Designing a minibinder against HmrR

The target is the HTH-type transcriptional regulator HmrR from Sinorhizobium medicae.

Target sequence: MNIGEASKVSGVSSKMIRYYEQIGLISPAVRTASSYRTYGDNDVHTLRFIRRARDLGFSVEQIKELLALWRDRSRASSDVKAVALEHIAELERKIAAIQDMTRTLKHLASHCHGDGRPDCPIIEEMAKGGGAAKTEINPRFGVASLK

Starting binder: SLIIKIIQALLIFLRALRFMIEDEREARRRAGDDDDDEEEEADDLADFLEMAEIQMEDILNNQ

Co-folded model of the target and the binder:
């Protein structure tokens, strides 16, 4: 099938298909005698795999590793699981950090008068935030780094 | 270190923005309100965001 057909069935734009080839995420397409790119069913499955992995937040380097594992049919669902679990753990850490930020802001907002007075816990907390940067991560914020 | 944290925050923001574009496109398809010109513009923006994400990932990977 041509690149336009491969784009339609894979959900990856023709521009992104060419870009993935350019950065080495996929192999160069087989070309016709007229120099048009041609794609088979395996190419479409690879593009769908890449699309889904990008949407899950995997990096290009991680996807190259996952594709290599997928093509090695003699191995190793345990290896694929390990890559996915590491990524899940990273995502869960980010979720927890965002939730901690949300909880801190909710607490500060509940103690802010919300009137014309200049004192505001939200501003006071931001003004003092530099102290935690040197000695330890403040568990209240949960984020390792605004440094 | 600060530059790395800014790039990480931008990467999260770009992924969220691209996800919102994709979610809006999906909602339009389910409603049957597909316009080929709007779909092409949304595809171009989503593609630009993904290319920027990949470039930022490369920066983080080389730090």
């Amino acid at each position: 099938m041509n690149i336009g057909e491969a784009s339609k069935v894979s959900g990856v734009s023709s521009k992104m298909i060419r870009y993935y080839e350019q950065i080495g995420l996929i192999s160069p397409a087989v070309r016709t005698a007229s120099s048009y790119r041609t794609y088979g069913d395996n190419d479409v499955h690879t593009l769908r795999f890449i699309r889904r992995a990008r949407d899950l937040g995997f990096s290009v380097e991680q996807i190259k590793e996952l594709l290599a594992l997928w093509r090695d049919r003699s191995r190793a669902s345990s290896d694929v699981k390990a890559v996915a679990l590491e990524h899940i753990a990273e995502l869960e850490r980010k979720i927890a950090a965002i939730q901690d930020m949300t909880r801190t802001l909710k607490h500060l907002a509940s103690h802010c008068h919300g009137d014309g007075r200049p004192d505001c816990p939200i501003i006071e907390e931001m003004a003092k935030g530099g102290g935690a940067a040197k000695t330890e991560i403040n568990p209240r914020f949960g984020v390792a780094s605004l440094k | 270190s600060l530059i790395i944290k800014i790039i990480q925050a931008l990467l999260i923001f770009l992924r969220a923005l691209r996800f919102m574009i994709e979610d809006e496109r999906e909602a339009r398809r389910r409603a049957g309100d597909d316009d080929d010109d709007e779909e092409e513009e949304a595809d171009d923006l989503a593609d630009f965001l993904e290319m920027a994400e990949i470039q930022m990932e490369d920066i983080l990977n080389n730090q």

All structures and outcomes here are computed predictions, with no experimental confirmation.

Step 1 makes three replacements in the binder's second helix: Ile54 to Phe, Ile59 to Phe and Asn61 to Arg. The predicted hold on the target loosens relative to the starting design, which remains our reference. Two branched side chains become aromatic and an amide becomes a cation, but neither design settles into a trustworthy pose, so there are no contacts to explain the loss.

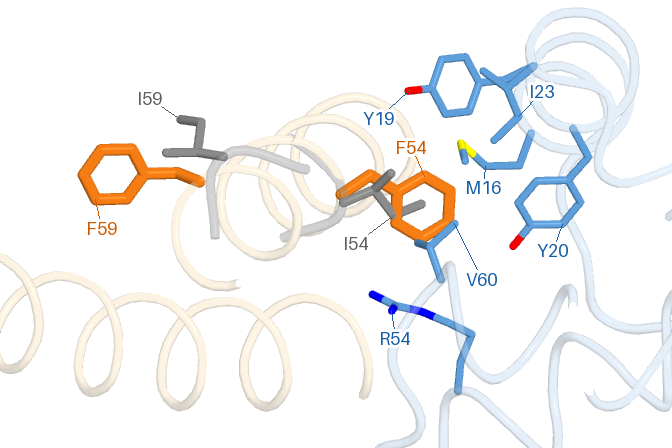
Binder Ile54 to Phe and Ile59 to Phe with target Tyr19, Ile23, Arg54 and Val60, showing old side chains in gray, new ones in orange and target residues in blue. Throughout, dashed lines are the polar contacts of just the one model drawn; the text follows the consensus of the predictions, so the two can differ.

Step 2 combines Ala31 to Gly in the first helix with Ile54 to Met and Asn61 to Arg in the second. This variant is expected to bind less tightly than the reference. Glycine generally weakens a helix and methionine is more flexible than isoleucine, though with the binder's placement uncertain, either explanation is a guess.

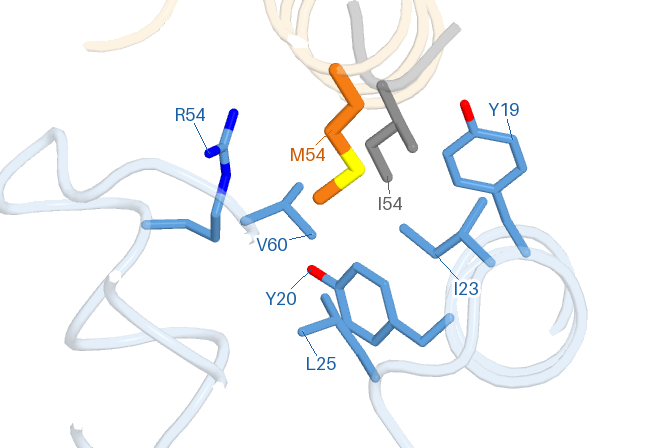
Binder Ile54 to Met, with target Tyr19, Tyr20, Ile23, Leu25, Arg54 and Val60.

Step 3 tries Glu22 to Phe in the first helix, with Asp47 to Gly and Ile54 to Met in the second. Its predicted binding underperforms the reference. The binder gives up two acids and takes a glycine into a helix, but without a reliable pose we cannot tell which change matters.

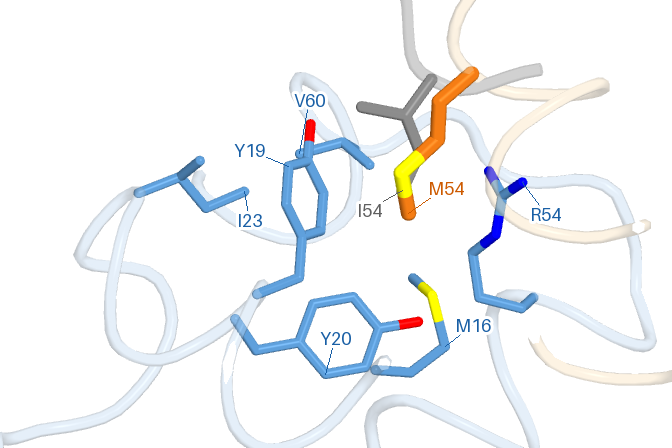
Binder Ile54 to Met, with target Met16, Tyr19, Tyr20, Ile23, Arg54 and Val60.

Step 4 changes a cluster on the second helix: Asp47 to Gln, Glu50 to Asp and Met51 to Trp. The modelled hold loosens. One acid is neutralized, another is shortened, and a bulky indole arrives beside them. The docking is again too uncertain to say what these side chains meet.

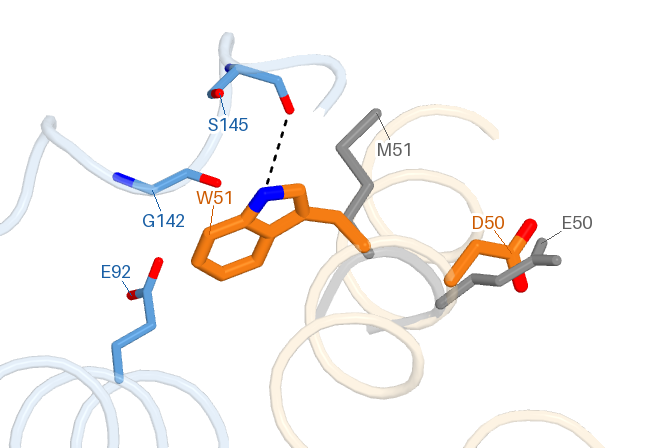
Binder Met51 to Trp and Glu50 to Asp, with the old binder superimposed on the new pose and target Glu92, Gly142 and Ser145 drawn.

Step 5 brings Leu2 to Ala and Lys5 to Met at the start of the first helix, along with Ile54 to Trp. The variant is predicted to bind less tightly than the reference, which is still the starting design. It has no dependable pose either, so the cause stays open.

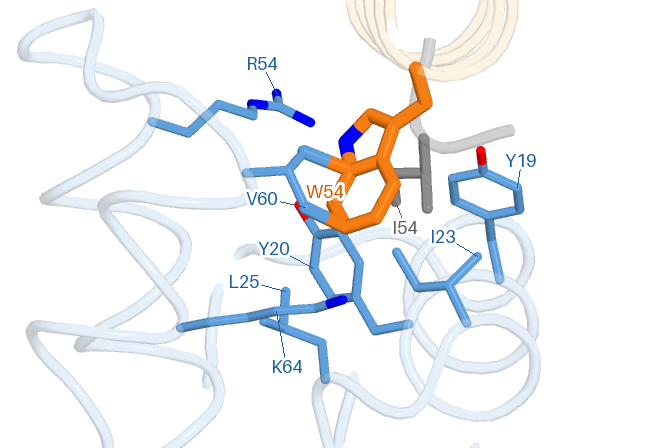
Binder Ile54 to Trp, with target Tyr19, Tyr20, Ile23, Leu25, Arg54, Val60 and Lys64.

Step 6 makes Ile21 to Ala and Glu22 to Gln in the first helix, and Met56 to Leu in the second. Its computed binding outperforms the reference, and all three replacements are carried forward. We now have a pose worth reading. Binder Ala21 and Leu56 make no persistent contact, while Gln22 just grazes target Arg51 and Asp55. Removing a negative charge near Asp55 may help, or the replacements may alter how the two helices sit together, but their effects are not separated.

The more substantial contacts come from unchanged residues. Binder Ile54 nestles against target Tyr19, Ile23, Arg54 and Val60. Binder Glu57 forms a salt bridge with target Arg54, rests against Ser59 and hydrogen bonds to the backbone of Val60.

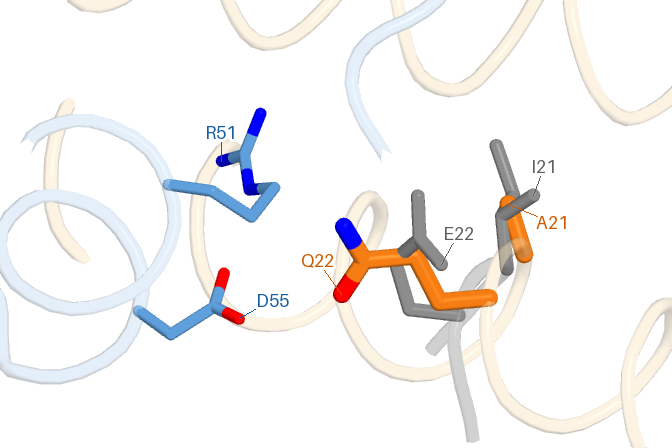
Binder Glu22 to Gln and Ile21 to Ala, with target Arg51 and Asp55.

Step 7 introduces Glu41 to Asp, Asp44 to Ser and Ile54 to Phe, all in the second helix. The predicted hold loosens sharply, and the reference stays. The pose is no longer reliable. Binder positions 41 and 44 have no lasting target contact in the reference, so suspicion falls on position 54. A rigid phenyl ring may fit poorly in the largely nonpolar patch that accommodates isoleucine, although the other two replacements could act through the helix itself.

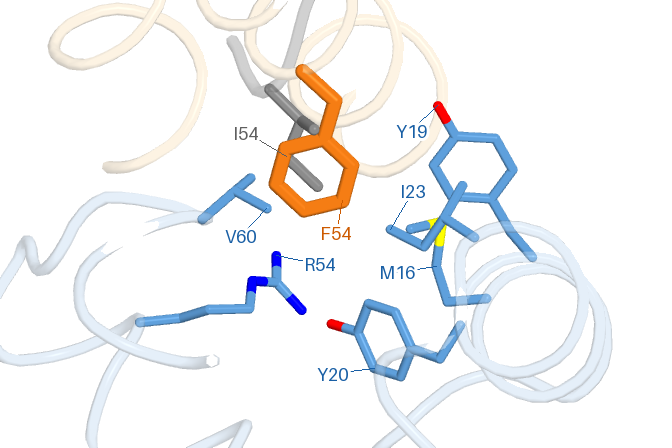
Binder Ile54 to Phe, with target Met16, Tyr19, Tyr20, Ile23, Arg54 and Val60.

Step 8 combines Ala52 to Leu, Ile54 to Phe and Glu57 to Asp in the same helix. This variant is expected to bind far less tightly than the reference, and it too lacks a well-defined pose. Binder Ala52 does not engage the target in the reference, but the other two positions do. Aspartate keeps the charge of glutamate while losing a methylene, so it may fail to reach both target Arg54 and the Val60 backbone. That cost cannot be separated from the effect of the phenylalanine.

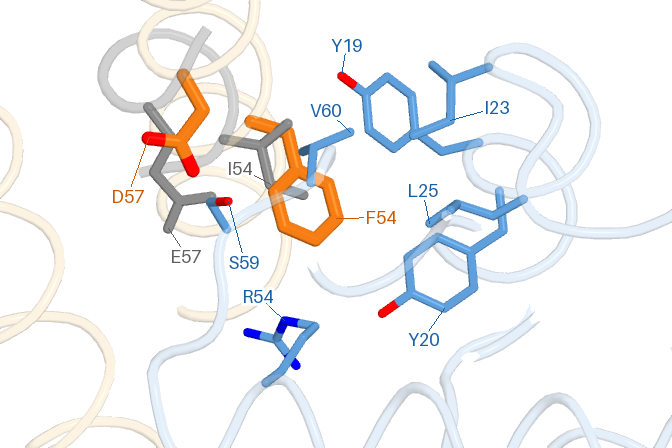
Binder Ile54 to Phe and Glu57 to Asp, with target Tyr19, Ile23, Arg54, Ser59 and Val60.

Step 9 makes Leu11 to Ile and Arg15 to Phe in the first helix, and Asn61 to Lys in the second. Its predicted binding outperforms the reference, which it replaces. Binder Arg15 only brushes target Gly57, whereas Phe15 lies against both Asp55 and Gly57. Glycine leaves the backbone exposed, which plausibly suits a flat ring. Binder Asn61 scarcely reaches target Glu61, but the longer, positive Lys61 lies alongside it and forms a salt bridge. Position 11 has no steady partner before or after. Either new interaction could account for the gain.

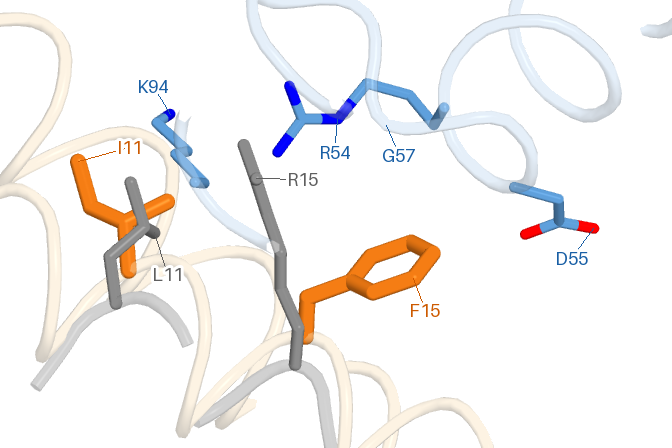
Binder Arg15 to Phe and Leu11 to Ile, with target Arg54, Asp55, Gly57 and Lys94.

Step 10 exchanges three hydrophobic residues: Ile12 to Leu and Phe19 to Leu in the first helix, and Met51 to Ile in the second. The modelled hold tightens, and this becomes the reference. Binder position 12 leans on target Lys94 as before, and Leu19 picks up a glancing contact with target Asp55 that Phe19 lacks. Binder Ile51 keeps the methionine's contacts with target Met16 and Tyr19 but loses Lys15. A compact, less flexible side chain may sit better there, though these small differences do not clearly explain the improvement.

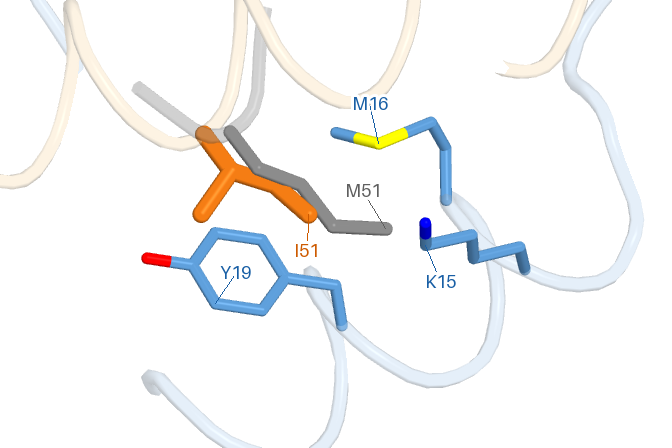
Binder Met51 to Ile, with target Lys15, Met16 and Tyr19.

Step 11 tries Asp37 to Glu, Gln55 to Lys and Ile59 to Met along the second helix. The variant is predicted to bind about as well as the reference, and it is not kept. Binder positions 37 and 59 have no regular contact with the target in either form, and position 55 only skims target Tyr19 as glutamine or lysine. That is consistent with changes lying outside the core of the interface.

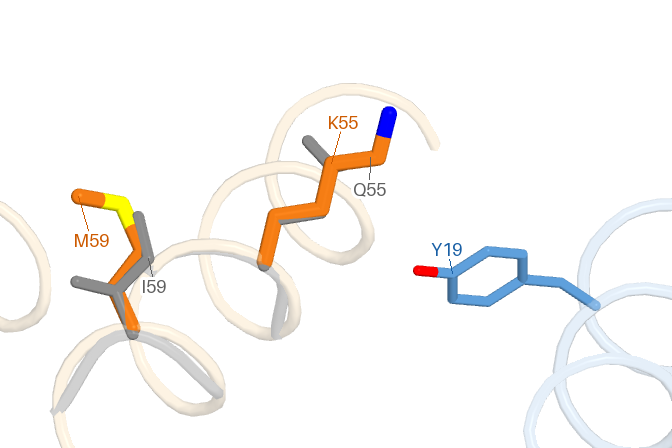
Binder Gln55 to Lys and Ile59 to Met, with target Tyr19.

Step 12 combines Gln8 to Glu in the first helix with Leu49 to Tyr and Gln55 to Lys in the second. Its computed binding roughly parallels the reference, which stays. Binder positions 8 and 49 remain without stable target partners, and position 55 again just brushes target Tyr19. Elsewhere, binder Leu2 gains packing against target Phe141 and Leu146, while binder Lys5 comes close to the similarly charged target Arg93. These effects may offset each other, or both may be minor.

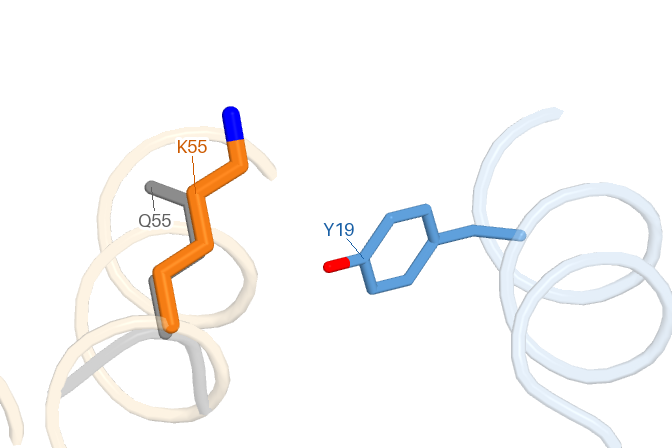
Binder Gln55 to Lys, with target Tyr19.

Step 13 makes Gln22 to Trp in the first helix, and Glu53 to Gln and Glu57 to Asn in the second. The predicted hold loosens greatly, and no reliable pose remains. In the reference, both binder glutamates form salt bridges with target Arg54. Neutral amides cannot supply that charge pairing, and the shorter Asn57 may also miss target Ser59 and the Val60 backbone. This seems the likeliest cause, but a bulky tryptophan where Gln22 grazes target Arg51 and Asp55 could contribute.

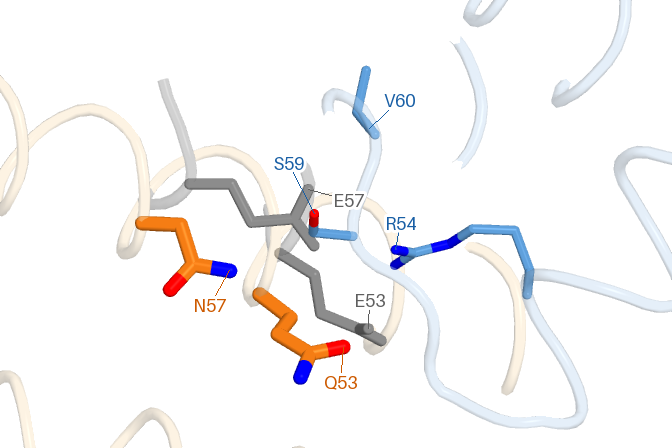
Binder Glu57 to Asn and Glu53 to Gln, with target Arg54, Ser59 and Val60.

Step 14 introduces Gln22 to Arg, Ala42 to Leu and the reversion Lys61 to Asn. This variant is expected to bind about as well as the reference, so nothing is carried forward. Binder Arg22 turns a light touch into a salt bridge with target Asp55, but puts its positive charge near target Arg51. Binder Asn61 gives up the salt bridge and most of the contact with target Glu61, and position 42, in the second helix, stays uninvolved. Gains and losses may cancel, and the bridge from Lys61 appears dispensable, at least in this combination.

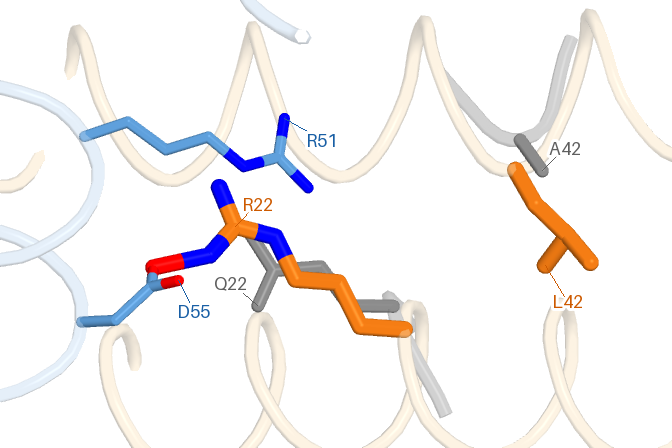
Binder Gln22 to Arg and Ala42 to Leu, with target Arg51 and Asp55.

Step 15 joins Gln22 to Arg with Asp47 to Trp and Glu57 to Ser. Its predicted binding underperforms the reference by a wide margin. Binder Arg22 makes the same contacts as in step 14, which points toward the other two replacements. Binder Asp47 hydrogen bonds to target Ser13 and rests on Met16, whereas Trp47 lies against target Lys15 and Met16 without that bond. The small, neutral Ser57 keeps none of the glutamate's contacts.

The pose also shifts. Binder Glu50 loses its packing against target Arg54, and binder Ile54 comes away from target Tyr19 and Ile23. Binder Leu2 now meets target Ala144, and binder Lys5 touches target Gly142 and hydrogen bonds to its backbone, but these additions apparently do not compensate.

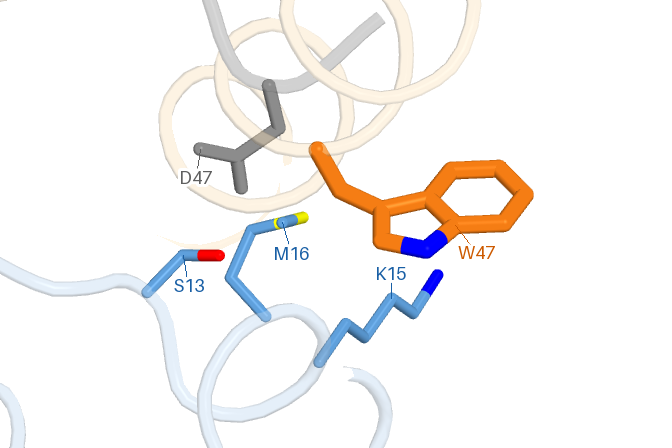
Binder Asp47 to Trp, with target Ser13, Lys15 and Met16.

The best design overall is the reference from step 10, which carries the replacements of steps 6, 9 and 10. Its predicted binding is far better than that of the starting design, and its interface is modelled with moderate confidence.

Final binder: SLIIKIIQALILFLFALRLMAQDEREARRRAGDDDDDEEEEADDLADFLEIAEIQLEDILKNQ

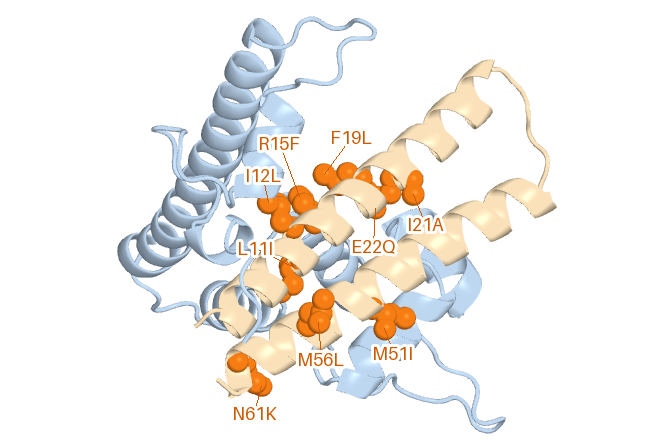
The whole final complex, with the target in pale blue, the binder in pale orange and side chains that differ from the start as orange spheres.

For this target, the predictions favor a helix that surrounds target Arg54 with glutamates at binder positions 50, 53 and 57. Glu50 also hydrogen bonds to target Tyr20, and Glu57 to the backbone of target Val60. Beside these acids, the favored design has compact, branched hydrophobes: Ile51 against target Met16 and Tyr19, and Ile54 against target Tyr19, Ile23, Arg54 and Val60. Binder Asp47 bonds to target Ser13 at one end, and binder Lys61 makes an apparently less critical salt bridge with target Glu61 at the other. From the first helix, Leu12 rests on target Lys94 and the Phe15 ring covers target Asp55 and Gly57. Binder Arg18, which is never varied, pairs with target Asp55 and bonds to the Arg54 backbone, despite the nearby positive charges of target Arg51 and Arg54.

The predictions argue against shortening or neutralizing the second helix's interface acids, and against aromatic residues or methionine at binder position 54. Every variant with such a change fares worse, though always in the company of other replacements. New contacts with the target's C-terminal stretch come with no predicted gain, so the better prospect is to preserve the glutamates around target Arg54 and the isoleucines beside them.